# Design review: a nanobody against an enterococcal YokE-like PH domain

A tyrosine sits beside a lysine on one helix of the target, a YokE-like PH domain-containing protein from Enterococcus, offering a binder both an aromatic ring and a hydroxyl group. The site also takes in a second helix, a strand and nearby loops.

Target sequence: MNTSMELYRFSKKYQINYNANEKKGTELFERFLSVYPKVNFNFAFIGFHQYQSFKNHEGMTAYGISGNMLYAVSRKDSYEYNLYRCKSMTGQKKMNGIYLTLEFEKETVVINLGFANGDVVLASLKQSSGKS

Starting nanobody: QVQLQESGGGLVQPGGSLRLSCAASGSVSGIDAIGWYRQVPGKERELVATILDNGLTIFADSARGRFTISRGNAKNTVYLQMNNLKPEDTAVYYCWSVDSRYGGTDTWGQGTQVTVSS

Predicted structure:
């Protein structure tokens, strides 16, 4: 996948109660692809990057997986994570959505998926990490 | 509306194999993902495996390497092949599908019991 419409439509297919409409979602993935124009993605999703609290997060964020790499473009920055170096991946359901916690040697990444079903997203991340 | 009908559950010894089938009927052209969840009594349903309409397969950690998921070309049927079964695989297995039409809707089958016991 390498167009904003493909990435948006992919991200919506399995995430029930998805809050981004087509205009917003395609705009997020247009910005995402402007940073990563030559990467071909096999998985895509939307969430809220580094979600510490309602008032402390990097906003609605586009994510893509290519091989063992997770790519993210938030309102603040772009990020590249080698999932083979992720020590643990956990998901937790809370009142304001599903929180994914990815622990790397030097940092912890917290992603809020909102009210979407996060099971497929978490499983895809674990599968791309080579962990069993 | 989509209807899901599971079959193939039963009793098997540890190390054995079972093949579950899920037949989808009704408005099946809108299904974006179809797969399997399982539930142990008193616990939440957990993803086992799913196949997306583009052919991508996704497995939970507990299933990866032991289970395979496939789609029948002639019918809207999905198969879960379960090998090297363990007592912890004992659960009710539910077929599950997602349809992105109408704001996104999932559908569940009635479930099929899998029991792994010596």
């Amino acid at each position: 996948m390498n167009t904003s419409m493909e990435l948006y439509r992919f991200s919506k297919k399995y995430q029930i109660n998805y809050n981004a409409n087509e205009k917003k979602g395609t705009e997020l993935f247009e910005r995402f692809l402007s940073v990563y124009p030559k990467v071909n993605f096999n998985f895509a999703f939307i969430g809220f990057h580094q979600y510490q609290s309602f008032k402390n997060h990097e906003g609605m964020t586009a994510y893509g997986i290519s091989g063992n790499m997770l790519y993210a473009v938030s309102r603040k920055d772009s990020y590249e994570y080698n999932l083979y170096r992720c020590k643990s991946m956990t998901g937790q359901k809370k009142m304001n959505g599903i929180y994914l916690t990815l622990e790397f040697e030097k940092e912890t990444v917290v992603i809020n998926l909102g009210f979407a079903n996060g099971d497929v997203v978490l499983a895809s991340l674990k599968q791309s990490s080579g962990k069993s | 509306q989509v209807q899901l009908q599971e079959s193939g559950g039963g009793l098997v010894q540890p190390g054995g194999s079972l093949r579950l089938s899920c037949a989808a009927s009704g408005s099946v052209s809108g299904i974006d993902a179809i797969g399997w969840y399982r539930q142990v009594p008193g616990k939440e349903r957990e993803l086992v495996a799913t196949i997306l309409d583009n052919g991508l397969t996704i497995f939970a950690d507990s299933a990866r390497g032991r289970f395979t998921i496939s789609r029948g070309n002639a019918k809207n049927t999905v198969y879960l092949q379960m090998n090297n079964l363990k007592p912890e695989d004992t659960a009710v297995y539910y077929c599950w599908s997602v349809d992105s039409r109408y704001g996104g809707t999932d559908t569940w089958g009635q479930g099929t019991q899998v029991t792994v016991s010596s």

Residues are numbered sequentially along each chain, rather than by an antibody convention. All structures and outcomes here are computed predictions, and none has been verified by measurement.

At the start, the binder's CDR1 and CDR2 meet target Phe10 and Lys13, close to that tyrosine, Tyr14. CDR2 also reaches target Phe43 on the strand and Ala123, Ser124 and Gln127 on the second helix. CDR3 contacts target Ile16, and the framework adds several polar interactions.

## Step 1: Asp32Ser/Leu56Met

In the model, the Asp32Ser/Leu56Met variant seems to bind less strongly than the starting design. In CDR1, Asp32 rests against target Lys13, while Leu56 in CDR2 only grazes target Phe10, Asn42 and Phe43. Serine removes a negative charge near the lysine, and methionine offers a longer, more flexible chain. The variant cannot be placed reliably on the target, so the cause is unclear, and the pair is set aside.

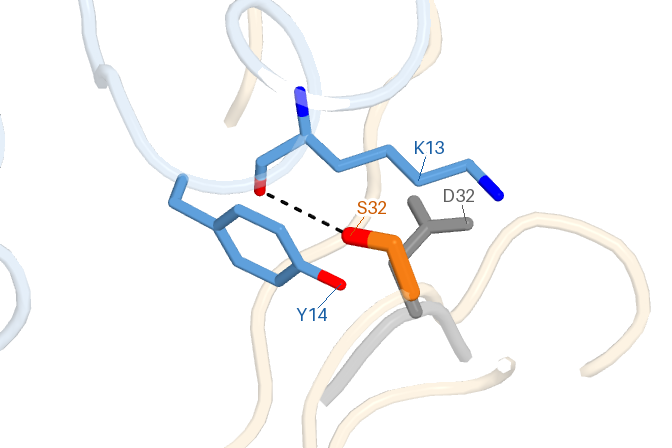
Asp32Ser is shown beside target Lys13 and Tyr14, with the old side chain in gray, the new one in orange and target residues in blue. Each close-up shows one of several predicted models, with close polar atoms joined by dashes; the text counts only contacts that most of the models share.

## Step 2: Thr57Tyr/Ile58Thr

What is modeled here is Thr57Tyr/Ile58Thr, and it appears to impair binding. In the starting CDR2, Thr57 forms a backbone hydrogen bond to target Gln127, and Ile58 lies against target Phe43, Ala123 and Ser124. No dependable arrangement emerges for the variant, but a small, polar threonine may cover that largely nonpolar patch poorly. The starting design stays.

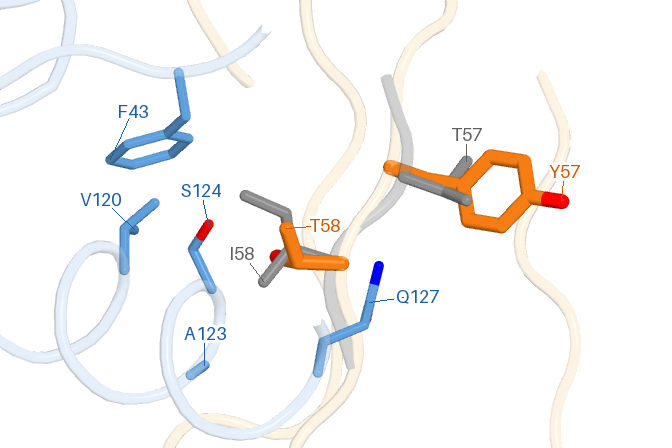
Thr57Tyr/Ile58Thr is overlaid on the earlier design's position, near target Phe43, Ala123, Ser124 and Gln127.

## Step 3: Leu52Tyr/Val98Trp

Predicted engagement of the target wanes with Leu52Tyr/Val98Trp. Leu52 in CDR2 originally contacts target Phe10, and Val98 in CDR3 just reaches target Lys13 and Tyr14. Both become bulky aromatics, which may crowd the helix, although their new contacts are unresolved. Neither substitution is kept.

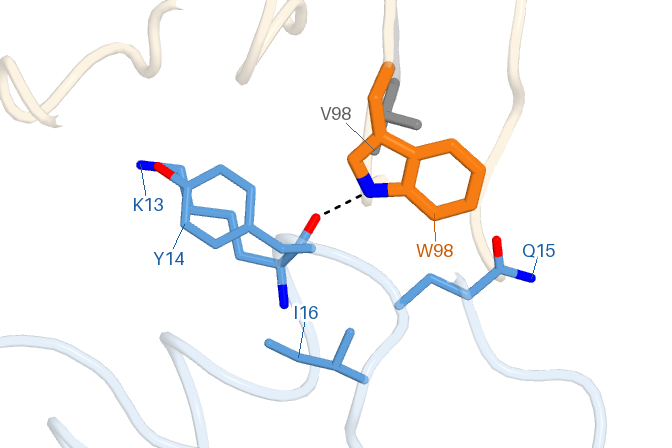
Val98Trp appears with target Lys13, Tyr14, Gln15 and Ile16.

## Step 4: Asp32Glu/Phe59Val

The Asp32Glu/Phe59Val variant is predicted to bind less strongly than the starting design, which remains the best design so far. Glutamate keeps the charge beside target Lys13 but extends it by one carbon. Binder Phe59 bonds to target Gln127 through its backbone, which valine could in principle also do, though losing the ring might unsettle CDR2. With the variant's placement uncertain, neither change can be singled out.

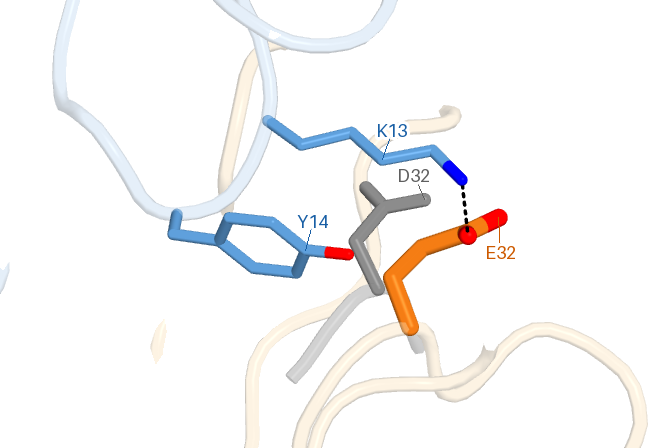
Asp32Glu is drawn next to target Lys13 and Tyr14.

## Step 5: Asn54Phe/Asp106Glu

Modeling Asn54Phe/Asp106Glu suggests that it weakens binding. Asn54 in CDR2 brushes target Phe10, and Asp106 in CDR3 leans on target Ile16. A phenylalanine could in theory meet the target's ring, and glutamate preserves the charge, but the model finds no convincing fit. The original contacts do not explain the decline, and both substitutions are dropped.

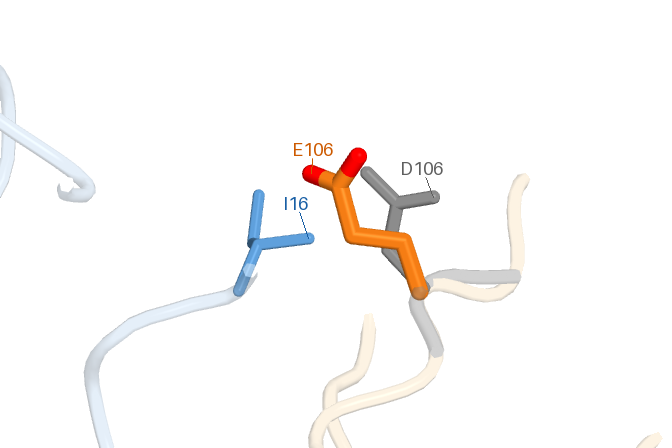
Asp106Glu is shown with target Ile16.

## Step 6: Asp32Asn/Leu56Ile

Computed engagement falls off with Asp32Asn/Leu56Ile. Asparagine keeps roughly the shape of aspartate beside target Lys13 without its charge. Isoleucine branches closer to the backbone at a position that only skims target Phe10, Asn42 and Phe43. Even these conservative changes leave the binding geometry undetermined, and the starting design stands.

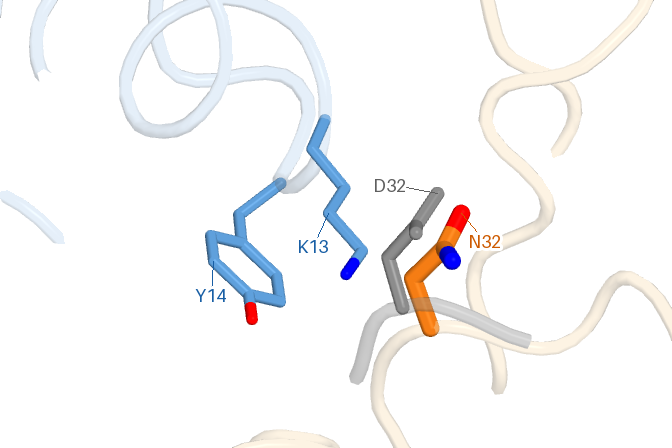
Asp32Asn appears alongside target Lys13 and Tyr14.

## Step 7: Thr57Leu/Ile58Asn

It seems from the prediction that Thr57Leu/Ile58Asn binds less strongly than the best design so far. The bond from binder Thr57 to target Gln127 uses the backbone and need not depend on the side chain. Asparagine, however, puts an amide where Ile58 meets target Phe43, Ala123 and Ser124. Added polarity is a plausible cost, as in step 2, but position 57 changes both times and neither variant has trustworthy contacts. The pair is discarded.

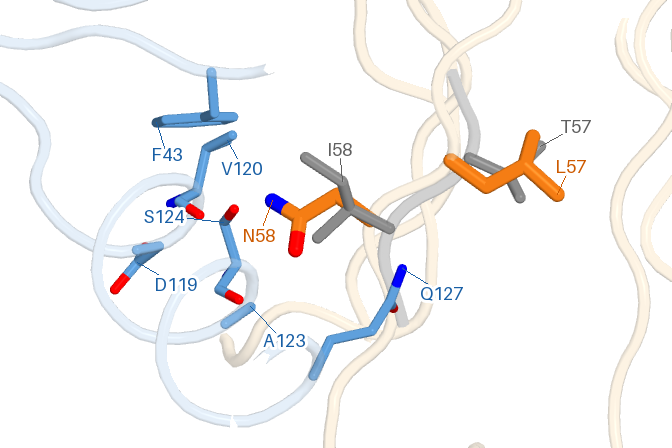
Thr57Leu/Ile58Asn is superimposed on the earlier design's position, by target Phe43, Ala123, Ser124 and Gln127.

## Step 8: Val28Thr/Val98Arg

The modeled change is Val28Thr/Val98Arg, and it appears to reduce binding. Val28 in CDR1 has no consistent contact with the target, while binder Val98 sits at the edge of target Lys13 and Tyr14. A long, positive arginine may be unwelcome near the lysine, though there is no reliable complex to confirm this. Neither substitution carries forward.

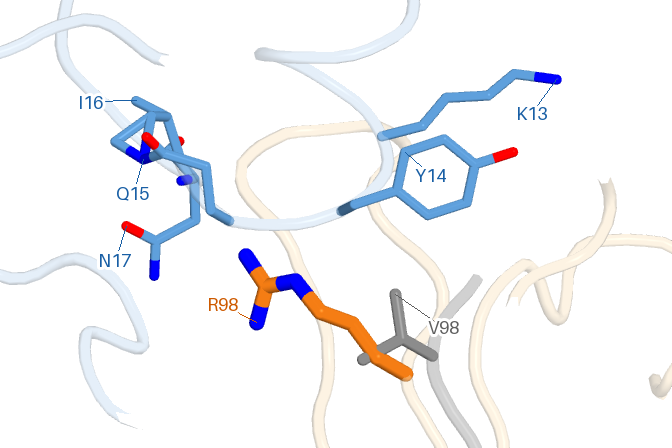
Val98Arg is shown with the target stretch from Lys13 to Asn17.

## Step 9: Asp32Glu/Leu56Gly

Engagement by the Asp32Glu/Leu56Gly variant is expected to weaken. The acidic side chain near target Lys13 again lengthens, while glycine removes the side chain facing target Phe10, Asn42 and Phe43 and may loosen CDR2. Where the variant would sit is unclear, and the starting design is retained.

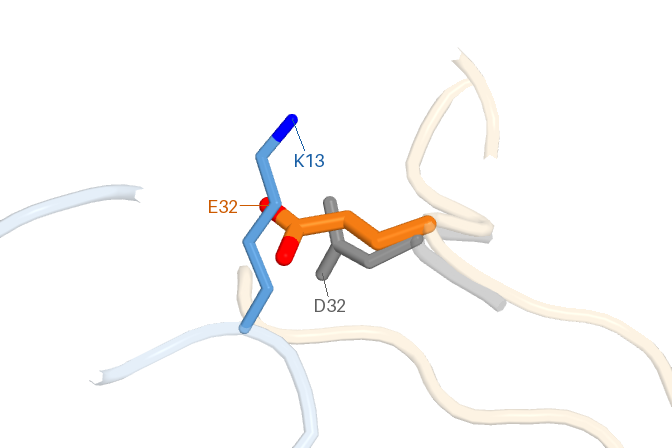
Asp32Glu is drawn near target Lys13, with the variant overlaid on the earlier design's position.

## Step 10: Val98Ile/Gly103Pro

In the model, the Val98Ile/Gly103Pro variant seems to bind far more strongly than the starting design. Where valine only grazes target Lys13 and Tyr14, Ile98 settles against Tyr14. Binder position 103 stays peripheral, trading a faint contact with target Asn17 for one with Gln15. Elsewhere, binder Asp53 gains a hydrogen bond to target Tyr14, and binder Asp106 loses its packing against target Ile16.

The extra methyl group probably fills space by the tyrosine, and proline may stiffen CDR3, but their contributions cannot be separated. This variant becomes the best design so far.

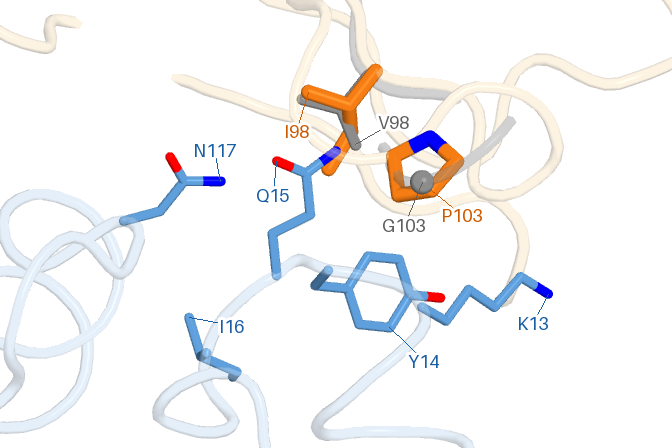
Val98Ile/Gly103Pro appears with target Lys13, Tyr14, Gln15, Ile16 and Asn117.

## Step 11: Asp32Ser/Leu56Met

What is modeled now is Asp32Ser/Leu56Met on the updated design, and it appears to enhance binding. Beforehand, binder Asp32 contacts target Lys13 and Tyr14 and forms a salt bridge with the lysine. Ser32 stays against both residues and exchanges the salt bridge for a hydrogen bond to the Lys13 backbone. Binder Met56 makes firm contact with target Phe43, which leucine only skims. Meanwhile, binder Ala33 and Ile58 lose their close contacts with target Tyr14 and Phe43, respectively.

Both substitutions are kept. The same pair fares worse in step 1, which suggests that its value depends on the altered CDR3.

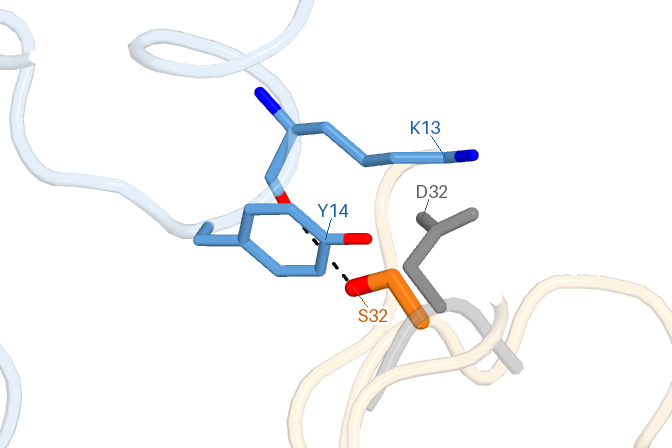
Asp32Ser is shown beside target Lys13 and Tyr14.

## Step 12: Ser32Tyr/Asp53Glu

Predicted engagement drops sharply with Ser32Tyr/Asp53Glu. In the best design so far, Ser32 bonds to the backbone of target Lys13, while Asp53 pairs with that lysine's charge and hydrogen-bonds to target Tyr14. Tyrosine may be too large for so close an approach, and glutamate may overshoot its partners. The variant has no well-defined placement to test either idea, and it is not kept.

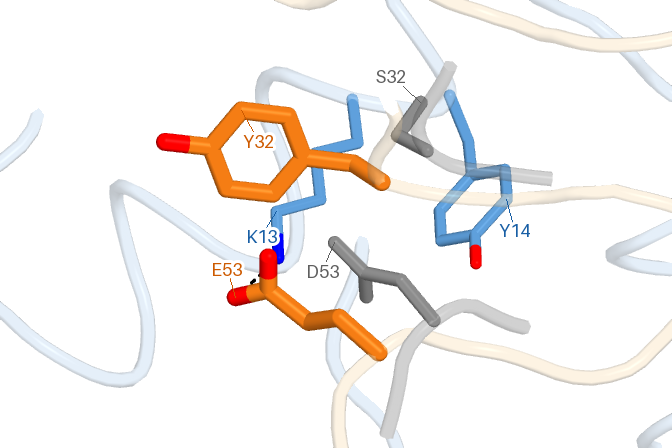
Ser32Tyr/Asp53Glu is drawn with target Lys13 and Tyr14.

## Step 13: Leu52Phe/Ile98Phe

The Leu52Phe/Ile98Phe variant is predicted to bind far less strongly than the best design so far. By now binder Leu52 rests on target Tyr14, and binder Ile98 on Tyr14 and Gln15. The new contacts are unresolved, but as in step 3, two rigid rings may overfill a space that suits aliphatic side chains. Leucine and isoleucine stay.

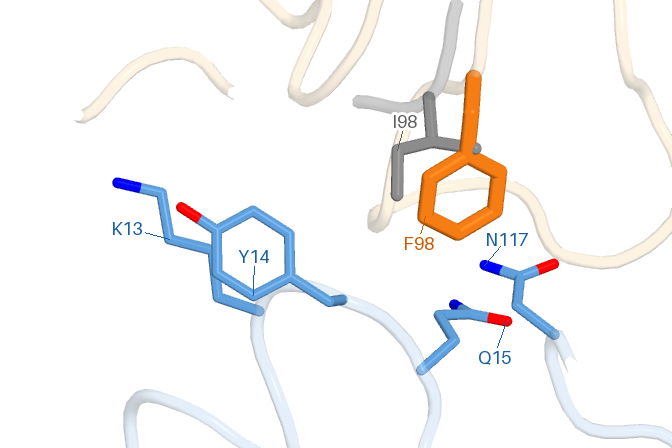
Ile98Phe appears among target Lys13, Tyr14, Gln15 and Asn117.

## Step 14: Ile58Trp/Asp106Thr

Modeling Ile58Trp/Asp106Thr suggests that it severely impairs binding. Binder Ile58 fits against target Ala123 and Ser124, whereas binder Asp106 now only brushes target Gln15 and Asn117. Tryptophan's bulk against the helix is a likely problem, though the lost charge in CDR3 could also matter. No credible binding arrangement is found, and the pair is dropped.

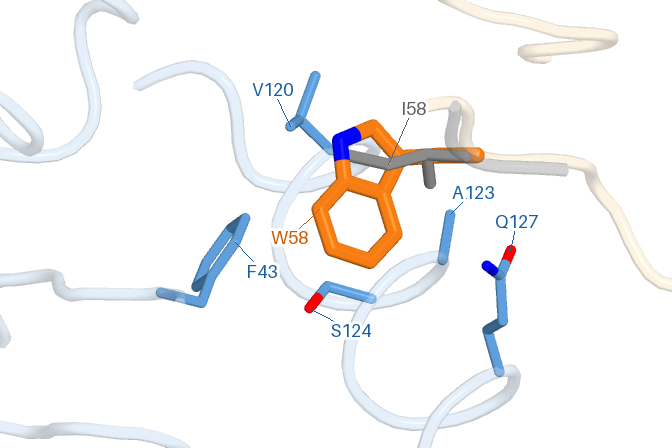
Ile58Trp is shown with target Phe43, Val120, Ala123, Ser124 and Gln127.

## Step 15: Ala33Ile/Ile58Leu

Computed engagement of the target intensifies with Ala33Ile/Ile58Leu. In CDR1, Ala33 hardly reaches target Tyr14, whereas Ile33 sits against it. Binder Leu58 preserves the contacts with target Ala123 and Ser124, with the same size and nonpolar character as isoleucine. Fuller coverage of the tyrosine is the most visible explanation, although neither substitution is tested alone. Both join the best design so far.

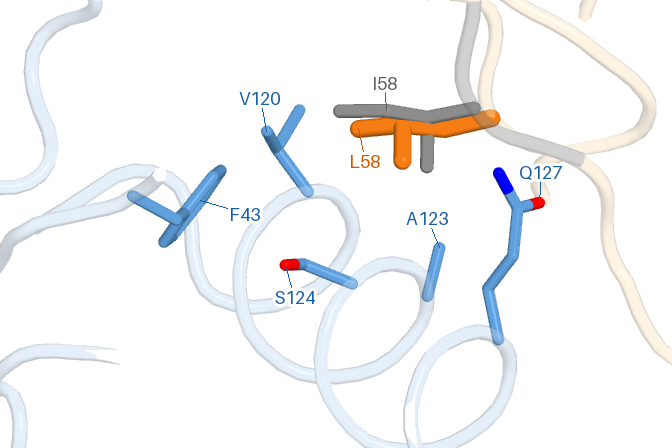
Ile58Leu is shown with target Phe43, Val120, Ala123, Ser124 and Gln127.

## Step 16: Asp53Pro/Phe59Leu

It seems from the prediction that Asp53Pro/Phe59Leu binds far less strongly than the best design so far. Proline can supply neither Asp53's salt bridge to target Lys13 nor its side-chain hydrogen bonding near Tyr14, and it may distort CDR2. Leucine removes the ring from a residue whose backbone bonds to target Gln127. Losing the aspartate is a likely cost, but the variant's geometry is uncertain. Neither change is kept.

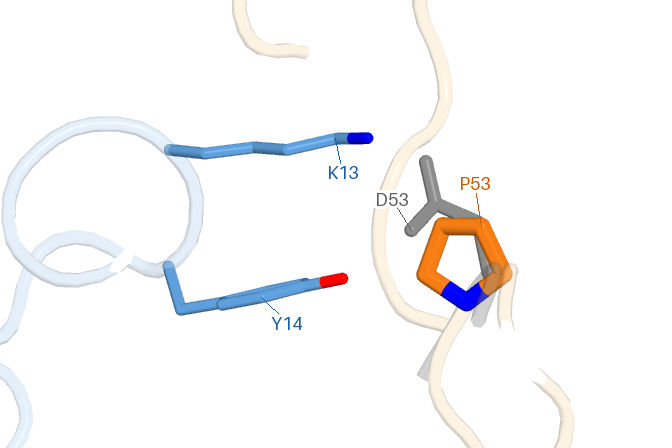
Asp53Pro is overlaid on the earlier design's position, next to target Lys13 and Tyr14.

## The resulting design

The best design overall comes from step 15 and carries Asp32Ser/Ala33Ile/Leu56Met/Ile58Leu/Val98Ile/Gly103Pro. It is predicted to bind far better than the starting nanobody, and its interface is modeled with confidence.

Final sequence: QVQLQESGGGLVQPGGSLRLSCAASGSVSGISIIGWYRQVPGKERELVATILDNGMTLFADSARGRFTISRGNAKNTVYLQMNNLKPEDTAVYYCWSIDSRYPGTDTWGQGTQVTVSS

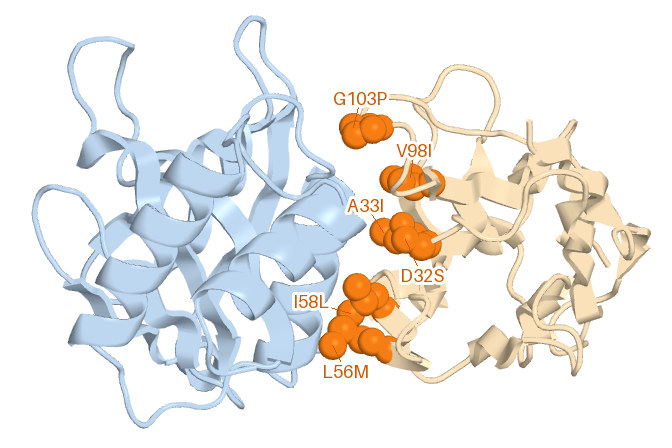
The whole final complex is shown with the target in pale blue, the binder in pale orange and the side chains that differ from the start as orange spheres.

## What this target wants from a binder

The predictions favor surrounding target Tyr14 and Gln15 with medium-sized aliphatic side chains. In the final model, binder Ile33 and Leu52 meet the tyrosine, while Ile98 lies against Gln15. The backbones of binder Asp99 and Gly104 also bond to Gln15, in a CDR3 that Pro103 may steady. Short polar residues complete this region: binder Ser32 bonds to the backbone of target Lys13, and binder Asp53 links Lys13 and Tyr14.

Across the site, the predictions favor methionine at binder position 56 to reach target Phe43, and leucine or isoleucine at 58 against target Ala123 and Ser124. The backbones of binder Thr57 and Phe59 hold target Gln127. In the framework, Tyr37 hydrogen-bonds to target Asp119, Asp61 forms a salt bridge with target Lys126, and Arg64 bonds to the backbone of target Lys131.

The disfavored variants put aromatics at binder positions 32, 52, 58 or 98, polar residues at 58 or arginine at 98, or they replace Asp53, Thr57 or Phe59. Because every substitution comes paired with another, these cautions are inferences. The predictions favor modest changes that close gaps, and a pair that fares poorly in one design can merit another try once the rest of the interface has changed.